Reading a three-helix minibinder against ATP synthase subunit delta

The target is ATP synthase subunit delta from an Oscillospiraceae bacterium, possibly one domain of it; in bacteria this subunit helps join the catalytic head of the enzyme to its membrane part.

Target sequence: MEGIVAQRYAASLFEVGVEQNCLDSFLEEMTALNEVFTQNEELVKLLHTPTVSKEEKLELVENIFGGKVSQYVLNFLKIMTEKGRMDQIFGVYNQFKLLYNKEKNIQEITAVTAIPLQGPLFDKLKEKLEQVTGKQVILTNQVDPSILGGVIIRMQDDQVDASVKTRLEDLKQHISAIIA

The binder is a 70-residue minibinder.

Starting design: DDTREEIRERIKGDDSREVSPGGLAALKAFVKAISKVLKKSSSSGISPKALLALIKAVAKAYDEANSSSQ

Structure prediction before any mutation:
């Protein structure tokens, strides 16, 4: 679960995205930022280190991101930098994506299996999960040979109500019988 | 104070500048160009200030290449 700071920053960016009708572009930009920072952790450290002044950090943000992201997202990075919150950037992305998915009626689901799901079974599982959840499902298959068999269904948030959880448990039993 | 309203007003600001076509691709290419230096900095002990200066120099070269290509 993300902290209150990450939730607040993500909600603020999300609200601007709704107001300005640019949620799709914001998600695309935040996804790119998450990739950049994940692959280059030294940048996050540099933007957070006390040995670099706030003015130097803001110049760095402009030098890297200026003209390459929207002004809204650039300003967002600048306020996070000014407030010393750049260590929260990954949590902010995760919270923004949750808000976006809720707005678009999307559920991200991971299916953990001992062997890779073949294409037809993957498609059938996706279809069944969409029927159970009533949402558009983005399905990812993770292979973990150490599980005993069947399928483990993982969802990243608590947006699933009790009636859906019951139907999901029934689906898990059905799918485990087919895969076994 | 990091209120949601303060953050929203700062995000919107007074200026609006559109991203050029291919802006995110340019971001990824620029970061790829500096990534080797970023990774070497942790092993070679490059100071934070030296790293800032290097990134600034790469950014200037990148901007000049883009402006000259019309």
């Amino acid at each position: 679960m993300e902290g209150i700071v990450a939730q607040r920053y993500a909600a603020s960016l999300f609200e601007v995205g709704v107001e300005q009708n640019c949620l799709d572009s914001f998600l695309e930009e935040m996804t790119a930022l998450n990739e950049v920072f994940t692959q280059n952790e030294e940048l996050v450290k540099l933007l957070h280190t006390p040995t670099v002044s706030k003015e130097e950090k803001l110049e760095l943000v402009e030098n890297i991101f200026g003209g390459k992201v929207s002004q809204y997202v650039l300003n967002f990075l600048k306020i996070m930098t000014e407030k010393g919150r750049m260590d929260q950037i990954f949590g902010v992305y995760n919270q923004f994506k949750l808000l976006y998915n809720k707005e678009k009626n999307i559920q991200e689901i991971t299916a953990v299996t001992a062997i890779p799901l073949q294409g037809p079974l993957f498609d059938k599982l996706k279809e069944k999960l969409e029927q159970v959840t009533g949402k558009q499902v983005i399905l990812t298959n993770q292979v973990d040979p150490s599980i005993l068999g069947g399928v483990i269904i993982r969802m990243q948030d608590d947006q699933v109500d009790a009636s859906v959880k019951t139907r999901l448990e029934d689906l898990k039993q059905h799918i485990s019988a087919i895969i076994a | 104070d990091d209120t949601r309203e303060e953050i929203r007003e700062r995000i919107k600001g007074d200026d609006s500048r559109e991203v050029s076509p291919g802006g995110l691709a340019a971001l990824k290419a620029f970061v790829k160009a500096i990534s080797k230096v970023l990774k070497k900095s942790s092993s070679s002990g490059i100071s934070p200030k030296a790293l800032l200066a290097l990134i600034k120099a790469v950014a200037k070269a990148y901007d000049e290449a883009n402006s000259s290509s019309q």

All structures here, and all effects on binding, are computed by a structure prediction model scoring the interface; none is measured.

The starting design lays three helices against a mostly helical face of the target. At its N-terminus, the binder's D2 pairs with the target's R85 and hydrogen-bonds to Y9. On helix 1, I7 and I11 pack among nonpolar target residues, while R8, R10 and K12 form salt bridges with the target's E15, E82 and E19. On helix 2, L24, L27 and F30 cover a patch that includes the target's A32, V36, I64 and F65, and K28 pairs with E35. On helix 3, L52 and I55 reach the target's L60, with K49 and K56 pairing with E56 and E59. This design is the first current lead.

The first variant carries I to Y at position 7, K to W at position 12 and V to W at position 31. I7 packs on the target's R8, Y9, S12 and I79; K12 packs on V16 and pairs with E19; V31 packs on V36. In the presence of these three replacements, binding to the target is predicted to be greatly diminished, and the current lead stays. The model finds no reliable placement for the variant, so no new contacts can be read. All three side chains are larger than those they replace, and crowding is a plausible cause, though the replacements cannot be separated.

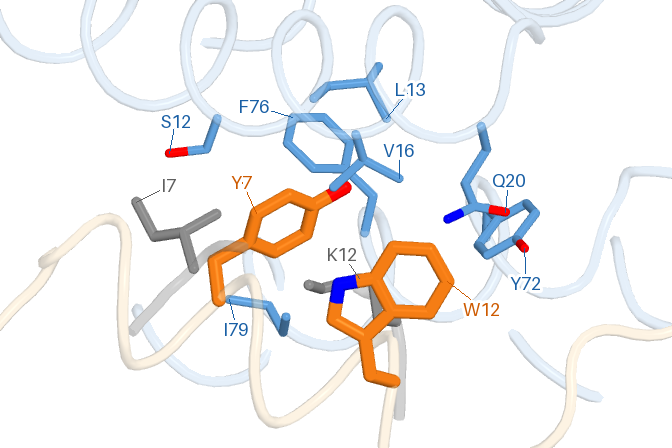
Close-up of I7Y and K12W on the binder, with the old side chains gray, the new ones orange and the target's S12, L13, V16, Q20, Y72, F76 and I79 blue. In every panel, a dashed line is a polar contact in that particular model; a bond that most other predictions lack is treated as absent in the text.

The next variant has S to L at position 20 and L to V at position 52. S20 sits in a loop, only just reaching the target's G67; L52, on helix 3, packs on L46, V52, E56 and L60. Provided both replacements are present, the binder's hold on the target is predicted to tighten, and this variant becomes the current lead. L20 still only grazes G67, and V52 keeps L46 and the target's own V52 but gives up E56 and L60. The contacts do not explain the gain.

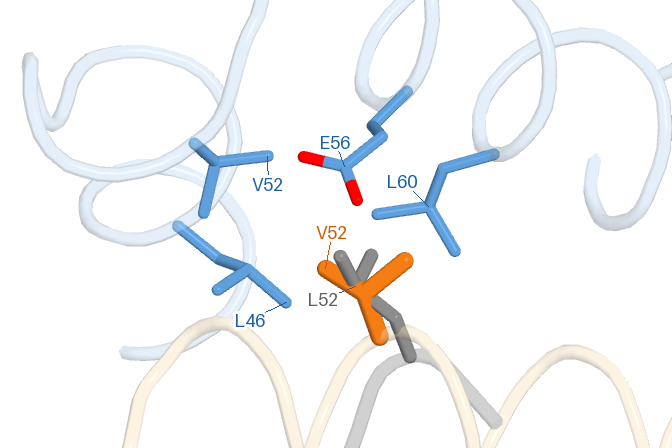
Close-up of L52V on the binder, with the target's L46, V52, E56 and L60.

Now come R to P at position 17 and S to I at position 42. R17, in a loop, has no steady contact with the target, and S42, at the end of helix 2, sits lightly beside the target's E42. Looking at this pair, the predicted binding verdict is unfavorable, and the current lead is kept. P17 packs on Y72 and I42 on E42, but L27 loses I64 and K56 loses its packing on E59. A nonpolar side chain against a charged glutamate is a poor match, which may contribute.

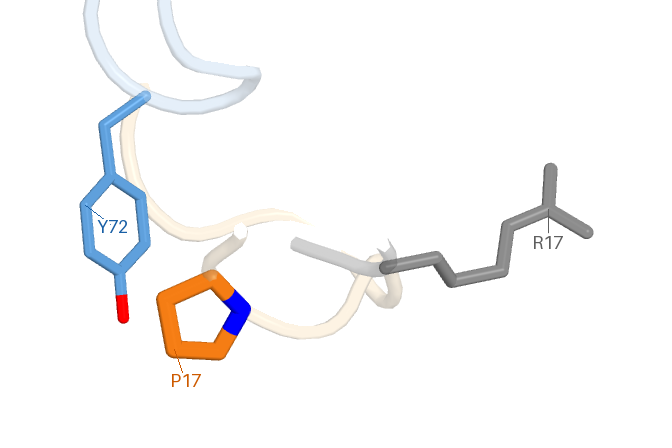
Close-up of R17P, with the old binder laid onto the new pose and the target's Y72 drawn.

Another variant takes K to R at position 28 and I to A at position 55. K28 packs on the target's A32 and pairs with E35; I55 packs on L60 and I64. Owing to these replacements, the complex is predicted to weaken, and the variant is set aside. R28 keeps both of the lysine's contacts, whereas A55 only grazes L60. K49 also loses its salt bridge with E56. The small alanine probably leaves nonpolar surface poorly covered.

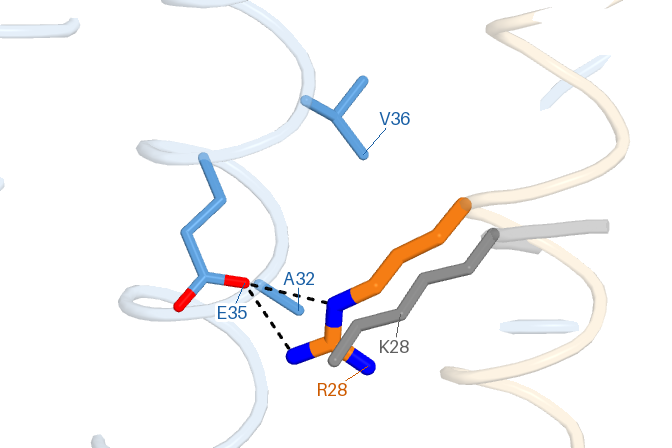
Close-up of K28R on the binder, with the target's A32, E35 and V36.

Next are R to E at position 8, G to Q at position 23 and V to Y at position 52. R8 packs on the target's S12, E15 and V16 and pairs with E15; G23 lies lightly against G67 and K68; V52 packs on L46 and V52. In the presence of all three, binding to the target is predicted to be diminished, and the current lead stands. Q23 now packs on K68, and Y52 packs on E56 and L60 and hydrogen-bonds to E59. E8 keeps the packing but trades a salt bridge for a like charge near E19, and that repulsion may outweigh the new contacts.

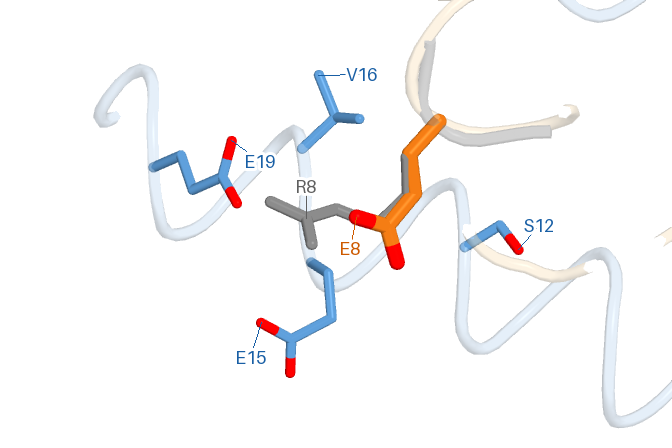
Close-up of R8E on the binder, with the target's S12, E15, V16 and E19.

Position 8 changes again, R to I, together with L to Q at position 24. R8 has the contacts just described; L24 packs on the target's E28, E29 and A32, and its backbone hydrogen-bonds to that of K68. Provided these replacements are present, the binder's hold is predicted to loosen greatly, so nothing is carried forward. I8 still packs on S12, E15 and V16 but cannot pair with E15. Q24 keeps only A32, and the backbone bond to K68 is gone. The lost charge pair is one likely contributor, but the two changes are not isolated.

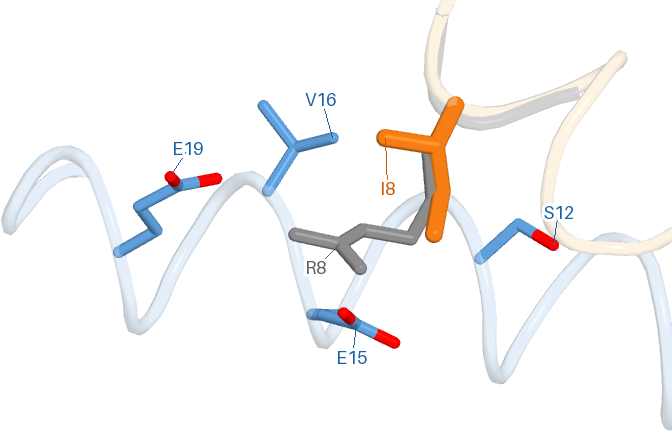
Close-up of R8I on the binder, with the target's S12, E15, V16 and E19.

The following variant combines G to N at position 23, L to W at position 27 and F to M at position 30. G23 makes its light contact with G67 and K68, L27 packs on the target's V36, I64, F65 and K68, and F30 packs on I64 and K68. Looking at these three together, the predicted verdict is unfavorable, and the current lead remains. N23 has no steady contact. W27 packs on A32, V36, F65 and K68 and hydrogen-bonds to the backbone of I64, while M30 only skims N63, I64 and K68. The weaker packing at position 30 may cost more than the tryptophan brings.

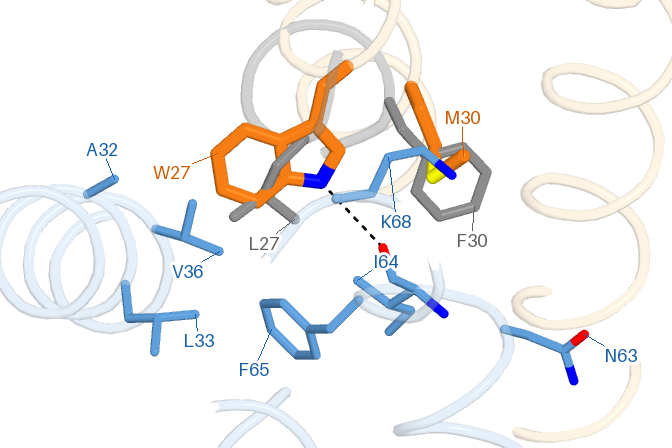
Close-up of L27W and F30M on the binder, with the target's A32, L33, V36, N63, I64, F65 and K68.

Helix 1 is altered next by I to Y at position 11, alongside S to T at position 35. I11 packs on the target's S12, L13, V16, Y72 and F76, and its backbone hydrogen-bonds to N75; S35 comes near N40. Owing to this pair, the complex is predicted to weaken greatly, and the variant is dropped. T35 hydrogen-bonds to N40, but Y11 packs only on Q71 and N75, the binder shifts, and D2 loses Y9, K83 and R85. Tyrosine is probably too large and too polar for the nonpolar site that isoleucine fills.

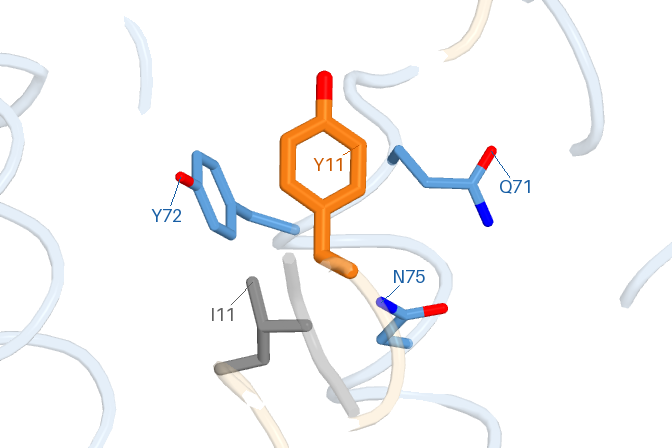
Close-up of I11Y, with the old binder laid onto the new pose and the target's Q71, Y72 and N75 drawn.

A milder set follows: D to E at position 2, K to R at position 12 and K to Q at position 28. D2 hydrogen-bonds to the target's Y9, packs on Y9 and K83 and pairs with R85; K12 packs on V16 and pairs with E19; K28 packs on A32 and pairs with E35. In the presence of these replacements, binding to the target is predicted to be about unaffected, and the current lead is retained. E2 keeps Y9 and K83 but loses R85, which the binder's D1 picks up. R12 keeps E19, and Q28 is left with light contacts. The new pairing by D1 may help offset the losses.

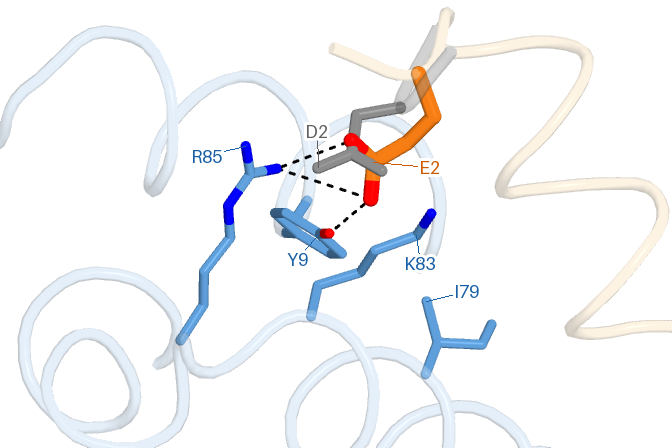
Close-up of D2E on the binder, with the target's Y9, I79, K83 and R85.

Then come T to V at position 3 and L to F at position 38. T3 lies lightly against the target's R8, and L38 packs on N40. Provided both are present, the binder's hold is predicted to loosen, and the current lead is unchanged. V3 packs on R8, and F38 packs on N40, E42 and L43, so both positions gain contact. D2, however, loses Y9, K83 and R85, and no other residue is seen taking over those polar contacts, which may explain the decline.

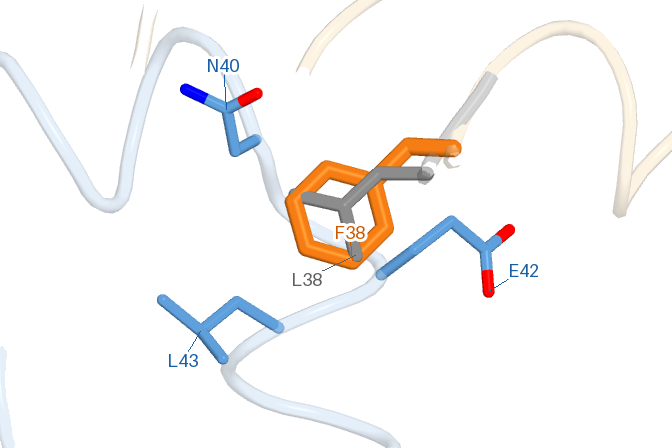
Close-up of L38F on the binder, with the target's N40, E42 and L43.

I to Y at position 11 returns, now with L to V at position 24 and L to A at position 27. The old residues make the nonpolar contacts already described for each. Looking at this trio, the predicted verdict is strongly unfavorable, and the current lead holds its place. The model gives no dependable placement, so no contacts can be read. Trimming two leucines probably weakens nonpolar packing, but the share of each replacement is unknown.

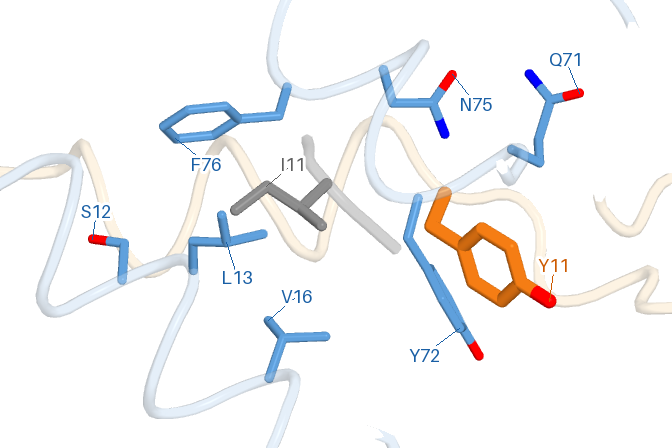
Close-up of I11Y, with the variant laid onto the earlier design's pose and the target's S12, L13, V16, Q71, Y72, N75 and F76 drawn.

The next variant has R to Q at position 10, L back to S at position 20, and S to I at position 42. R10 packs on the target's I79 and pairs with E82, though it also sits near the like-charged K83; L20 grazes G67, and S42 is close to E42. Owing to these replacements, the complex is predicted to weaken, and the lead does not change. Q10 keeps I79 but not the salt bridge, S20 only skims S70, and I42 packs on E42. An unreplaced charge pair at position 10 is one possible reason.

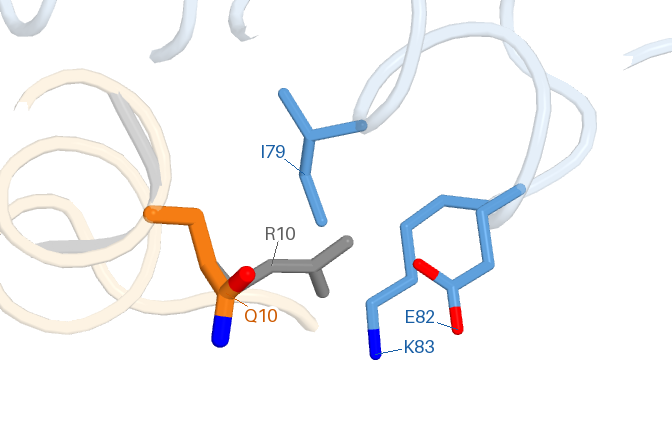
Close-up of R10Q on the binder, with the target's I79, E82 and K83.

Position 10 now goes from R to F, with D to P at position 2. R10 and D2 start from the contacts given above. In the presence of both, binding to the target is predicted to be about unaffected, and the current lead stays. P2 still packs on the target's Y9 and K83, while D1 hydrogen-bonds to Y9 and pairs with R85. F10 packs on N75, K78 and I79. The added packing may compensate for the lost salt bridge with E82.

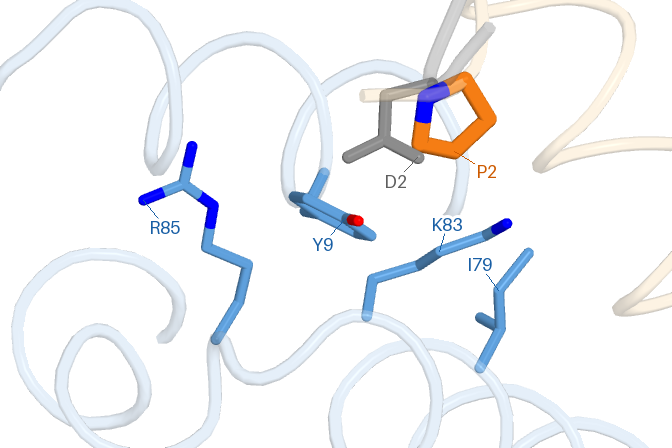
Close-up of D2P on the binder, with the target's Y9, I79, K83 and R85.

A further variant brings K to E at position 28 and V to D at position 52. K28 pairs with the target's E35 and packs on A32; V52 packs on L46 and V52. Provided these are present, the binder's hold is predicted to loosen greatly, and the variant is not kept. No trustworthy placement emerges. An acid at position 28 would face E35 with a like charge, a likely problem, though D52 may matter as well.

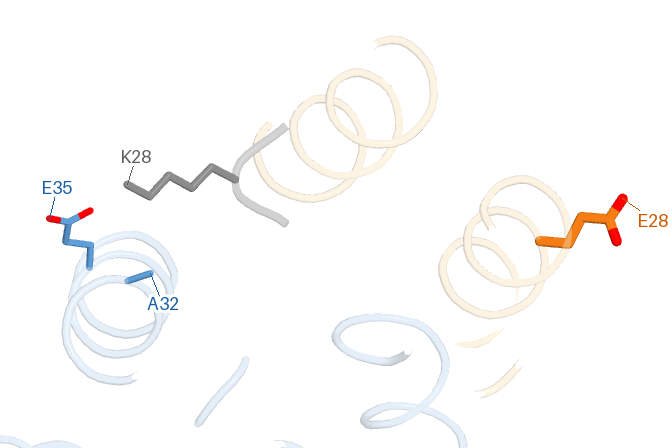
Close-up of K28E, with the variant laid onto the earlier design's pose and the target's A32 and E35 drawn.

Now D to P at position 2 joins R to E at position 4 and L to V at position 51. D2 has its usual contacts with Y9, K83 and R85; R4 packs on the target's R8, pairs with E15, and hydrogen-bonds to S12 through its backbone; L51 packs on L46. Looking at these three, the predicted verdict is favorable, and this variant becomes the current lead. P2 packs on K83, and D1 takes over Y9 and R85. E4 keeps R8 and S12 but sits near the like-charged E15, and V51 keeps L46. The handover to D1 may explain why losing D2 is tolerated; the contacts do not account for the improvement itself.

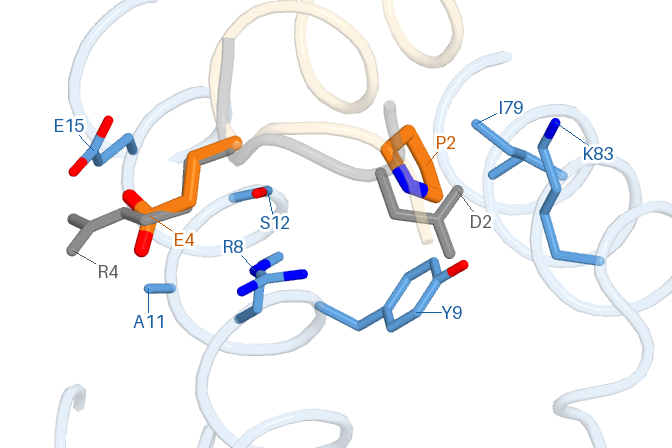
Close-up of D2P and R4E on the binder, with the target's R8, Y9, A11, S12, E15, I79 and K83.

From this new lead, one variant restores D at position 2, in place of P, and changes L to Q at position 27. P2 packs on the target's K83; L27 packs on V36, I64, F65 and K68. Owing to this pair, the complex is predicted to weaken greatly, and the lead is kept. D2 regains Y9 and R85 as D1 lets them go, but Q27 only grazes K68 and the binder shifts. A polar side chain suits that nonpolar patch poorly, which probably contributes.

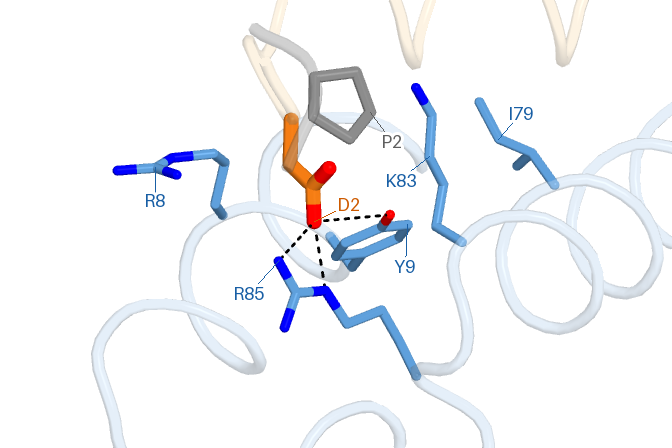
Close-up of P2D on the binder, with the target's R8, Y9, I79, K83 and R85.

The overall best is therefore the design with D2P, R4E, S20L, L51V and L52V, predicted to bind better than the starting design.

Best design: DPTEEEIRERIKGDDSREVLPGGLAALKAFVKAISKVLKKSSSSGISPKAVVALIKAVAKAYDEANSSSQ

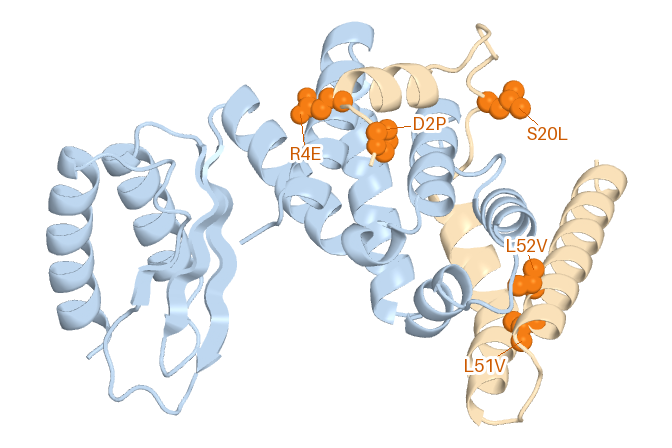
The whole final complex, with the target pale blue, the binder pale orange and the side chains that differ from the start shown as orange spheres.

What the predictions favor is a nonpolar core framed by well-placed charges. Isoleucine at position 11 and leucine at 27 look central: tyrosine at 11, and tryptophan, alanine or glutamine at 27, appear only in variants that fare worse, though always with other replacements. I7, L24, F30 and I55 also supply nonpolar contact, and the changes tried there give no reason to abandon it. At position 52, valine appears in both improved designs, while tyrosine and aspartate occur in poorer ones.

Around this core, the target's acidic residues favor basic partners. R8 facing E15 is the best supported, since both glutamate and isoleucine there accompany losses. At position 12, arginine can stand in for lysine. Position 28 seems to tolerate glutamine, but glutamate is best avoided. At position 10, phenylalanine is tolerated in company, so a positive charge is not strictly needed. Charge matching is no absolute rule either, because E4 sits near the target's E15 in the best design. At the N-terminus, an acid that reaches Y9 and R85 is useful, and either D1 or D2 can provide it.

Isoleucine at position 42, against the target's E42, occurs only in weaker variants and has little to recommend it. More broadly, extra contacts do not guarantee a better prediction: a new side chain should be judged by what the rest of the interface keeps. Most replacements were tried together, so these preferences remain tentative until tested singly and in the laboratory.